A binder for this SiaC family regulatory phosphoprotein domain-containing protein, from Bacteroidota, has to cover a chemically mixed surface. Greasy side chains lie among charged groups and exposed backbone, on a site that spans helices, loops and strands. Burying the nonpolar parts generally pays, but each polar group that loses its water needs a new partner.

Target sequence: MDSLIIEPTEFTPRINFDPENNLFEISGFSRPENVIGFYRPVLKWLDEFSDNVLSKNIDYNKNLLTVNLRMTYFNSASSKFILDILLEFMKYHSRGNEVLINWYYEEGDDEIQESGEEISDMLGYPFNFIPYQT

Starting nanobody (VHH): ELQLVESGGGLVQAGGSLTVSCAASGDMSNVRSMGWSRQAPGKERELVAEIFPDGNTWYADTVKGRFTISRDNAKNTLYLQMNSLKPEDTAMYYCAAFRIVGNGKAESHWGQGTQVTVSG

Here is the predicted structure of the unmutated complex.
């Protein structure tokens, strides 16, 4: 299955979903003019990953799925879709995959940190919160 | 080095109960969670239960209400109490520990497994 790679624009984040390394990254700024048009292909890719890769993995080794959220800004419409993406990973977890969610935030950016805490509480799933300095 | 040794598997009748144990030894620093996975022949491995350092637990829907995960920190031992066992629960049960080993990275450690067989 091919990676999903979307380069950032002024108003849309970078997407890098790598199914070979089980590494799923969203980074940057999210205020898309067409939020549904941007995120629906991402959600569709995740459905295909589930159906074509995860459902067919009979390997003895446990899958560890690593999700990196490196957002600098996202609006409320984007927040809804970020939640939907993470809900897909919670479905993968419920099917026996270990999921590590790394939520990166700049130290002093209370809004990004608090957004991650809120989403973690809504999912009932602990995130790994990673502060950084610039 | 972290080592995990499972024990307590065996043959049990449908509707019965069984407790499996996992003795952990070695470096337990930075363990993010511990859990139990199972694999039946020809089936995918599935995570069935997980326990986090704060005591929060997670259960797969297939075992929720029947299985209870617990940890004795003084003995470094993880338990899985399995009640109302069904033939579908027949599997090799593996203990796992997940450690944070760097900035945003984790690694998993696995035991050799203990066989649980449910007949009837």
């Amino acid at each position: 299955m091919d990676s999903l790679i979307i380069e950032p624009t002024e108003f849309t984040p970078r997407i890098n979903f790598d199914p070979e390394n089980n590494l799923f990254e969203i980074s940057g700024f999210s205020r898309p003019e067409n939020v549904i048009g941007f995120y629906r292909p991402v959600l569709k890719w995740l459905d295909e990953f589930s159906d074509n890769v995860l459902s067919k993995n009979i390997d003895y080794n446990k899958n560890l799925l690593t999700v990196n959220l490196r957002m600098t800004y996202f609006n409320s419409a984007s927040s809804k879709f970020i939640l939907d993406i993470l809900l897909e990973f919670m479905k993968y977890h419920s099917r026996g995959n270990e999921v590590l969610i790394n939520w990166y935030y700049e130290e002093g950016d209370d809004e990004i940190q608090e957004s991650g805490e809120e989403i973690s509480d809504m999912l009932g799933y602990p995130f790994n919160f990673i502060p950084y300095q610039t | 080095e972290l080592q995990l040794v499972e024990s307590g598997g065996g043959l049990v009748q449908a509707g019965g109960s069984l407790t499996v144990s996992c003795a952990a030894s070695g470096d337990m620093s930075n363990v993010r969670s511990m859990g139990w996975s199972r694999q039946a022949p020809g089936k995918e491995r599935e995570l069935v239960a997980e326990i986090f350092p704060d005591g929060n637990t997670w259960y797969a829907d297939t075992v929720k209400g029947r299985f209870t995960i617990s940890r004795d920190n003084a003995k470094n031992t993880l338990y899985l109490q399995m009640n109302s066992l069904k033939p579908e629960d027949t599997a090799m049960y593996y203990c796992a520990a997940f450690r944070i080993v760097g900035n945003g990275k984790a690694e998993s450690h696995w035991g050799q497994g203990t066989q649980v067989t449910v007949s009837g």

Numbering is sequential along each chain, and residues belong to the nanobody unless marked as the target's. Every structure here, like every gain, loss or lack of change, is computed rather than measured.

Each design is compared with the template, the best design so far. The starting template uses its framework and all three binding loops, CDR1 to CDR3, to meet the target.

## Design 1: W58K

W58K, in CDR2, is predicted to be strongly deleterious. The tryptophan lies against target H93 and S94 and hydrogen bonds to the histidine. With lysine, the nanobody cannot be placed reliably on the target. A flexible, charged chain is probably a poor cover for this helical patch, and the template keeps W58.

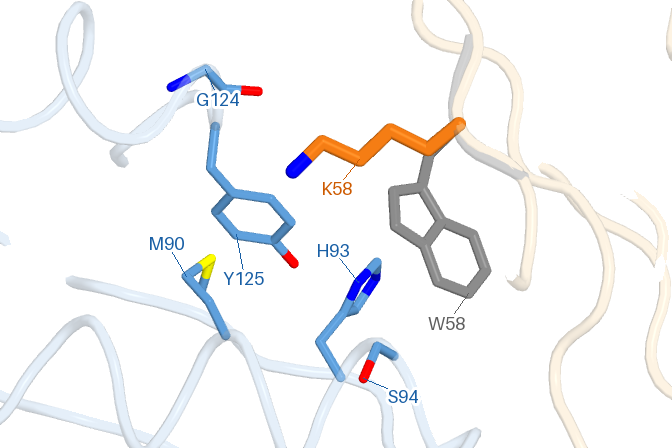
W58K laid onto the template's pose near target H93, S94 and Y125, with the old side chain gray, the new one orange and target residues blue. The close-ups each come from a single predicted structure, whose polar contacts are dashed; the text counts only contacts that most of the models share.

## Design 2: N103G

The CDR3 mutation N103G is predicted to be neutral. Asparagine only grazes target Y104 and I130, and glycine keeps a faint contact with the tyrosine. The side chain apparently contributes little, and the template is unchanged.

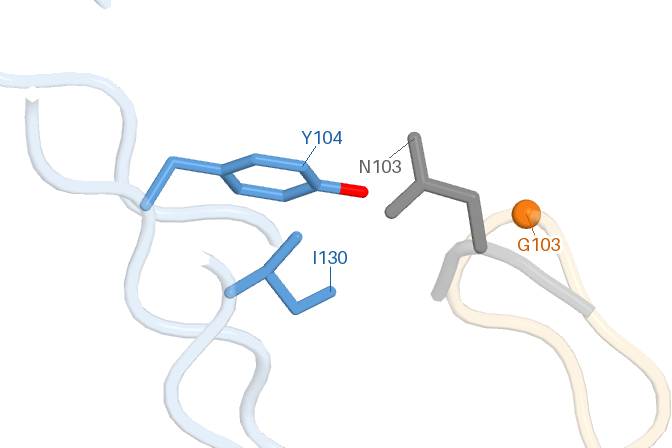
N103G beside target Y104 and I130.

## Design 3: R32E and E50S

Together, R32E in CDR1 and E50S in CDR2 come out far behind in the prediction. R32 forms a salt bridge with target E98 and a hydrogen bond to the backbone of target V99. E50 hydrogen bonds to target H93, though it sits near the like charge of target E98.

The variant has no dependable binding pose and is dropped. Turning a salt bridge into a pair of facing acids is a likely cause, but the loss of E50 may also contribute.

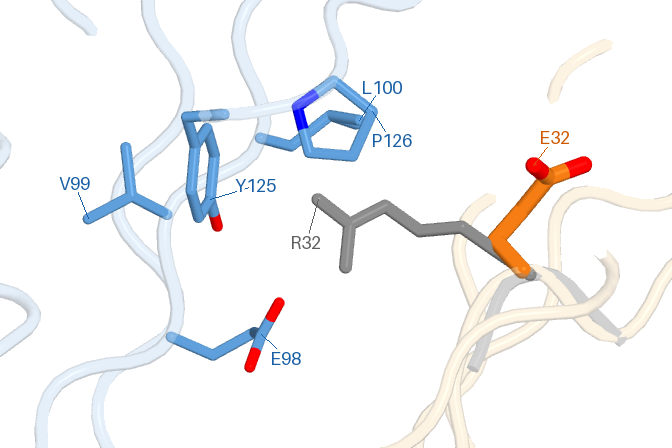
R32E laid onto the template's pose near target E98, V99 and L100.

## Design 4: F52L

F52L, in CDR2, is computed to be unfavorable. The phenylalanine rests on target P126, whereas the leucine variant's placement is uncertain. Aromatic faces pair well with proline rings, and a smaller, branched side chain probably matches that shape less well. F52 stays.

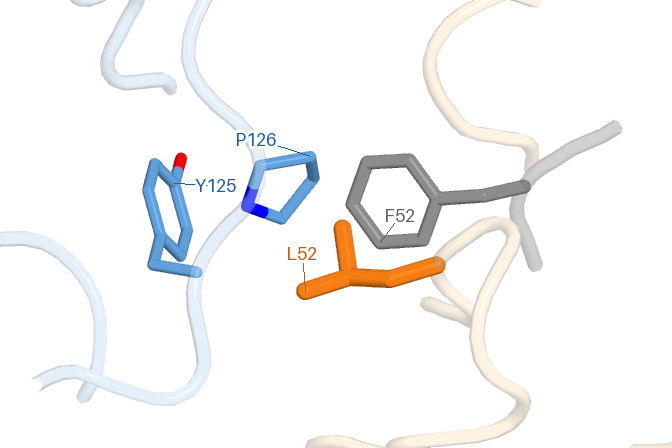
F52L beside target Y125 and P126.

## Design 5: N103G and G104S

Combining N103G with G104S in CDR3 is predicted to boost binding. Position 104 keeps its backbone hydrogen bond to target N102, and G103 gains one to target N128. Nearby, I100 now meets target N128 and A106 meets target L100, while framework L47 loses contact with target G96.

The loop seems to settle more closely against the target's strands. Since N103G alone is neutral, the gain appears to need the serine, either by itself or in concert with the glycine. Both mutations enter the template.

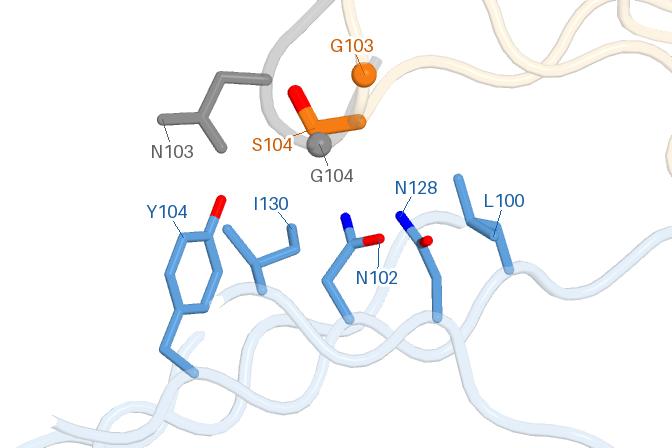
N103G and G104S near target L100, N102 and N128.

## Design 6: P53R

P53R, in CDR2, comes out ahead in the prediction. Neither residue holds a steady contact with the target. Elsewhere, R32 gains packing against target L100 and loses a hydrogen bond to target Y125. These contacts do not clearly explain the gain, although removing proline may let the loop adjust. R53 is carried forward.

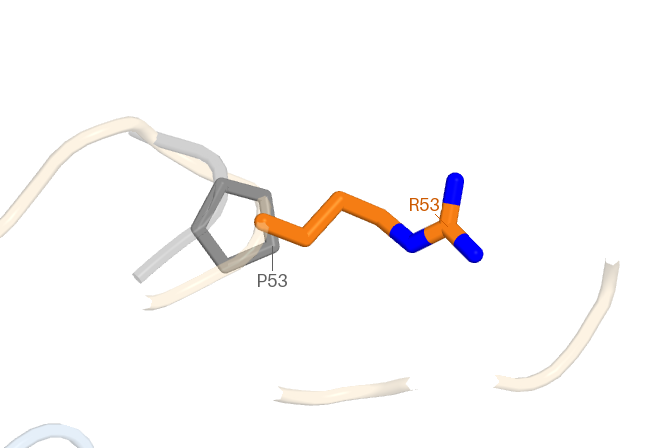
P53R, with no target residue near enough to draw.

## Design 7: N56F

N56F, also in CDR2, leaves predicted binding about the same. Asparagine just brushes target P126, while phenylalanine lies against both target G124 and P126. Added contact evidently need not bring a net benefit, and the mutation is not kept.

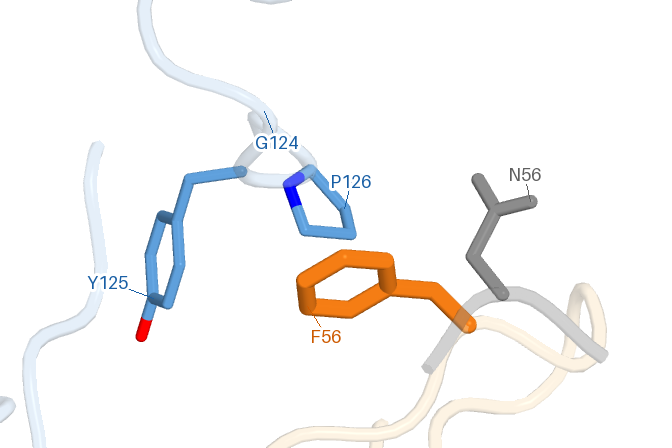
N56F beside target G124, Y125 and P126.

## Design 8: N56R

At the same position, N56R is computed to be favorable. Arginine turns the glancing contact with target P126 into packing, hydrogen bonds to target S120 and forms a salt bridge with target D121. Its hydrocarbon stem and charged tip plausibly suit a proline with polar neighbors. R56 joins the template.

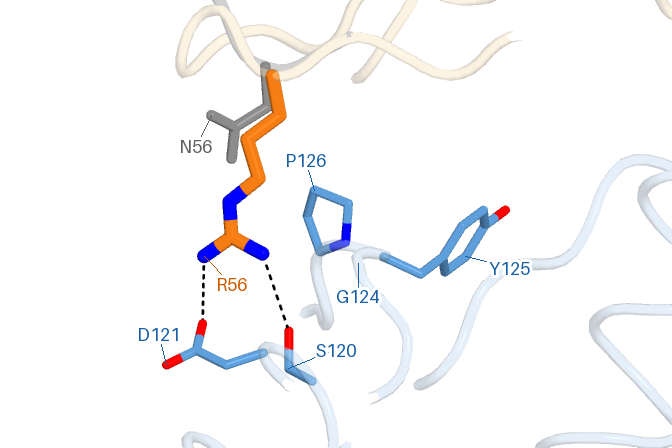
N56R near target S120, D121 and P126.

## Design 9: K105R

The prediction for K105R, in CDR3, is neutral. Both side chains are positive and make only marginal contact with target L100, so the interface changes little. The template retains K105.

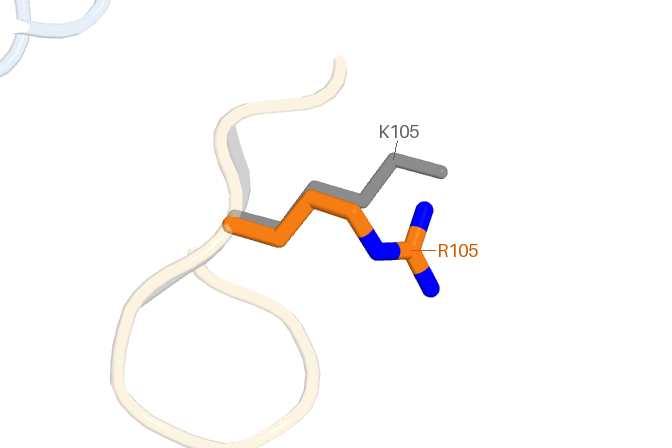
K105R, with no target residue close enough to show.

## Design 10: F98Y and G103F

The CDR3 pair F98Y and G103F is predicted to diminish binding. Tyrosine preserves the contact of F98 with target E98 and adds target L64, while F103 retains the backbone hydrogen bond to target N128. The contacts offer no obvious reason for the decline. Losing glycine's flexibility is one possibility, but this design cannot separate the mutations. Neither is kept.

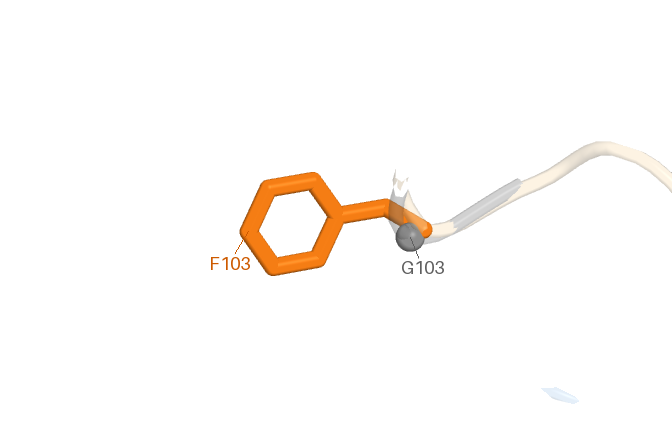
G103F, with no target residue within drawing range.

## Design 11: F52W

Enlarging the CDR2 ring with F52W makes no appreciable difference in the prediction. In this template, phenylalanine sits against target Y125 and P126, and tryptophan does likewise. Taken with F52L, this suggests that an aromatic face matters more than extra size. F52 remains.

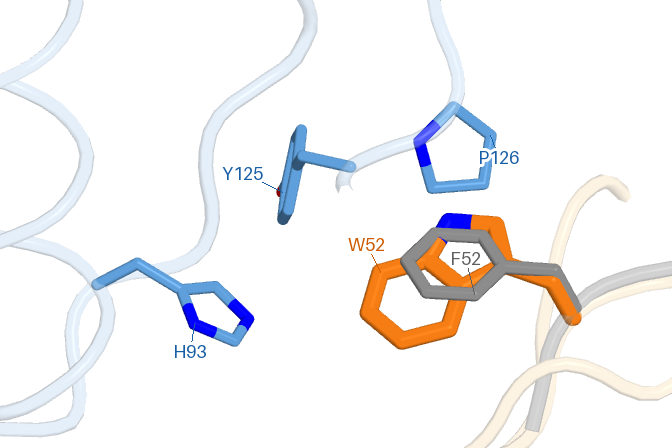
F52W near target H93, Y125 and P126.

## Design 12: F52L and S104T

F52L in CDR2 with S104T in CDR3 is computed to be highly unfavorable. The template has F52 against target Y125 and P126, and a backbone hydrogen bond from S104 to target N102. No trustworthy pose emerges for the variant, which is discarded. Leucine is already unfavorable in an earlier template, and threonine's branching may further disturb CDR3, though its share is not isolated.

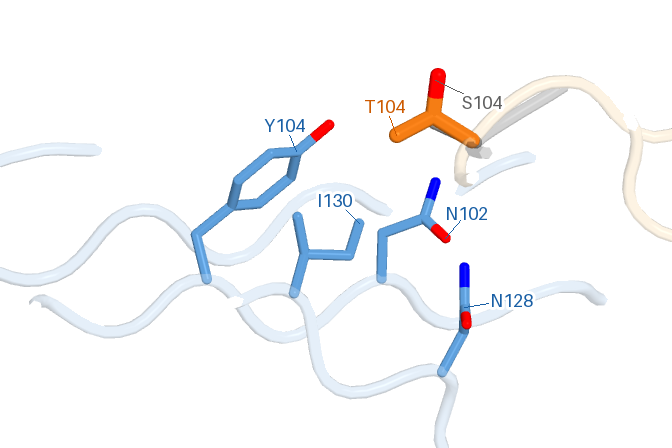
S104T near target N102, Y104, N128 and I130.

## Design 13: E50W and A106F

Introducing E50W in CDR2 and A106F in CDR3 is predicted to diminish binding sharply. In the template, E50 hydrogen bonds to target H93, and A106 nestles against target L64 and L100. The variant docks differently, with W50 on target M122 and F106 on target E117.

One or both rings may be too large for the original arrangement. The new contacts belong to another pose, so they cannot be read as additions to the old interface. The template stands.

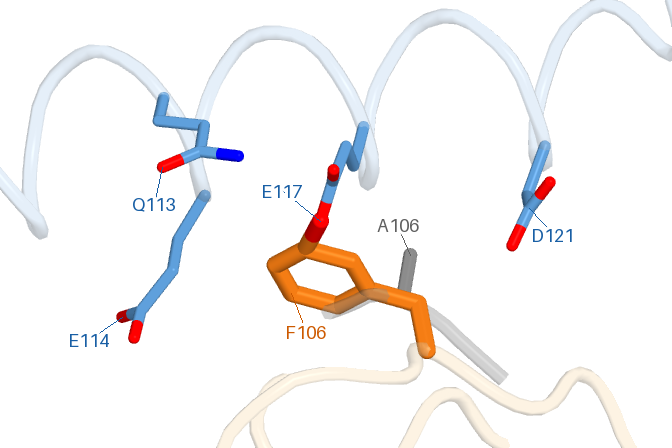
A106F near target Q113, E114, E117 and D121, with the old binder laid onto the new pose.

## Design 14: R56V and W58T

The CDR2 mutations R56V and W58T are jointly predicted to be beneficial. Valine keeps the contact with target P126 but gives up the polar links to target S120 and D121. Threonine lies against target H93 and Y125, where tryptophan covers target H93 and S94.

The framework contacts also shift. Backbone-to-backbone hydrogen bonds form between L47 and target G96 and between D61 and target S94, and L47 trades packing on target H93 for target E98. Smaller side chains may let the framework approach more closely, outweighing the lost salt bridge. Neither mutation can be credited alone, and both are carried forward.

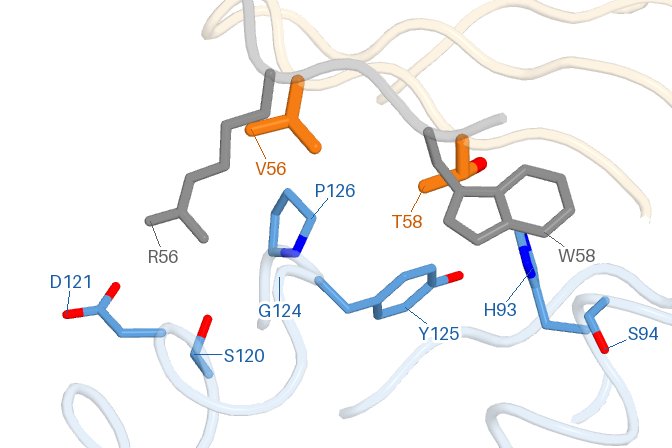
R56V and W58T near target H93, S94, D121, Y125 and P126.

## Design 15: S104A

With S104A in CDR3, the design falls far behind in the prediction. S104 bonds to target N102 through backbone, which alanine could in principle also do, yet the variant has no well-defined pose. The hydroxyl may help shape the loop. Glycine supports a pose in earlier templates, perhaps through its flexibility, while alanine offers neither feature. S104 is retained.

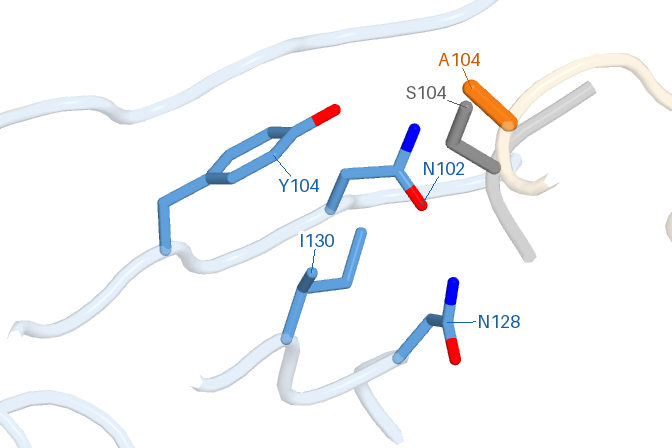
S104A laid onto the template's pose near target N102, Y104, N128 and I130.

## Design 16: G103F

On its own, G103F is predicted to be deleterious. The backbone hydrogen bond to target N128 survives, so the contacts leave the loss unexplained. This part of CDR3 may prefer a conformation that glycine adopts more easily. G103F could thus account for the decline in design 10, leaving the effect of F98Y unknown. G103 stays.

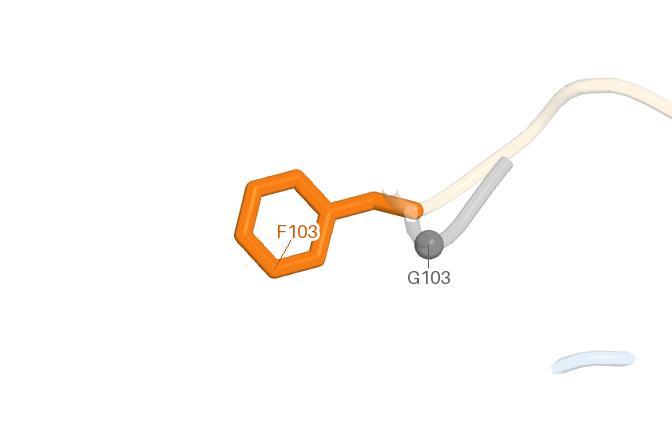
G103F, with no target residue near enough to appear.

## Design 17: R32S

R32S, in CDR1, is computed to be very unfavorable. Here the arginine pairs with target E98, hydrogen bonds to target Y125 and the target V99 backbone, and leans on target L100. Serine is short and uncharged, and its variant cannot be docked with confidence. Losing arginine's reach and charge appears costly even without the charge reversal of design 3. R32 is kept.

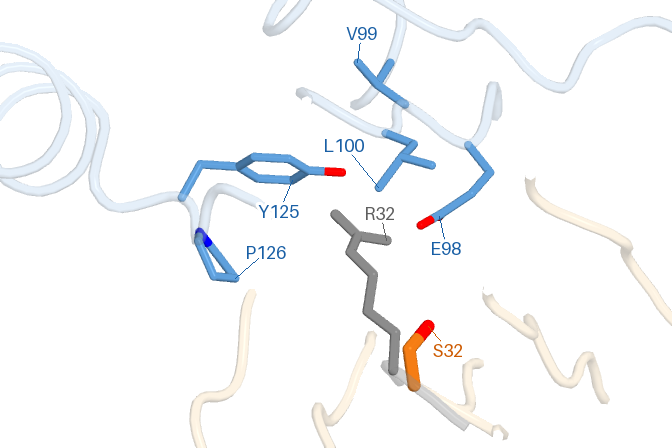
R32S near target E98, V99, L100 and Y125.

## What the target favors

Design 14 is the best overall and comes out far ahead of the start in the prediction, with a confidently modelled interface. It carries P53R, N56V, W58T, N103G and G104S.

Final sequence: ELQLVESGGGLVQAGGSLTVSCAASGDMSNVRSMGWSRQAPGKERELVAEIFRDGVTTYADTVKGRFTISRDNAKNTLYLQMNSLKPEDTAMYYCAAFRIVGGSKAESHWGQGTQVTVSG

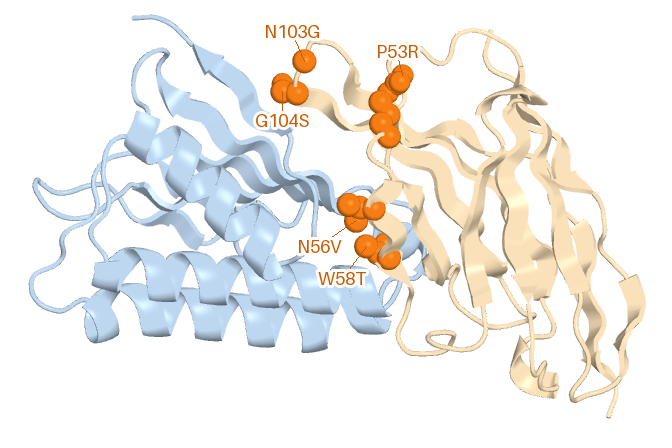
The final complex, with the target pale blue, the nanobody pale orange and side chains that differ from the start as orange spheres.

The predictions favor a long, positive arginine at position 32, facing target E98, and an aromatic ring at 52, against target Y125 and P126. Along the target's strands, they favor glycine at 103 with serine at 104, making backbone hydrogen bonds to target N128 and N102. F98, I100 and A106 supply the surrounding nonpolar packing.

In CDR2, the compact pair V56 and T58 is preferred, accompanied by backbone bonds from framework L47 and D61 to target G96 and S94. Arginine is favored over proline at 53 despite having no steady contact. E50 bonds to target H93, but is never varied alone.

The predictions argue against serine at 32, leucine at 52, lysine at 58, phenylalanine at 103 and alanine at 104. They also disfavor the combinations that put an acid at 32, threonine at 104, or large rings at both 50 and 106. Across these designs, added aromatic bulk brings no predicted gain, and the site seems better served by a matched charge and a close backbone fit.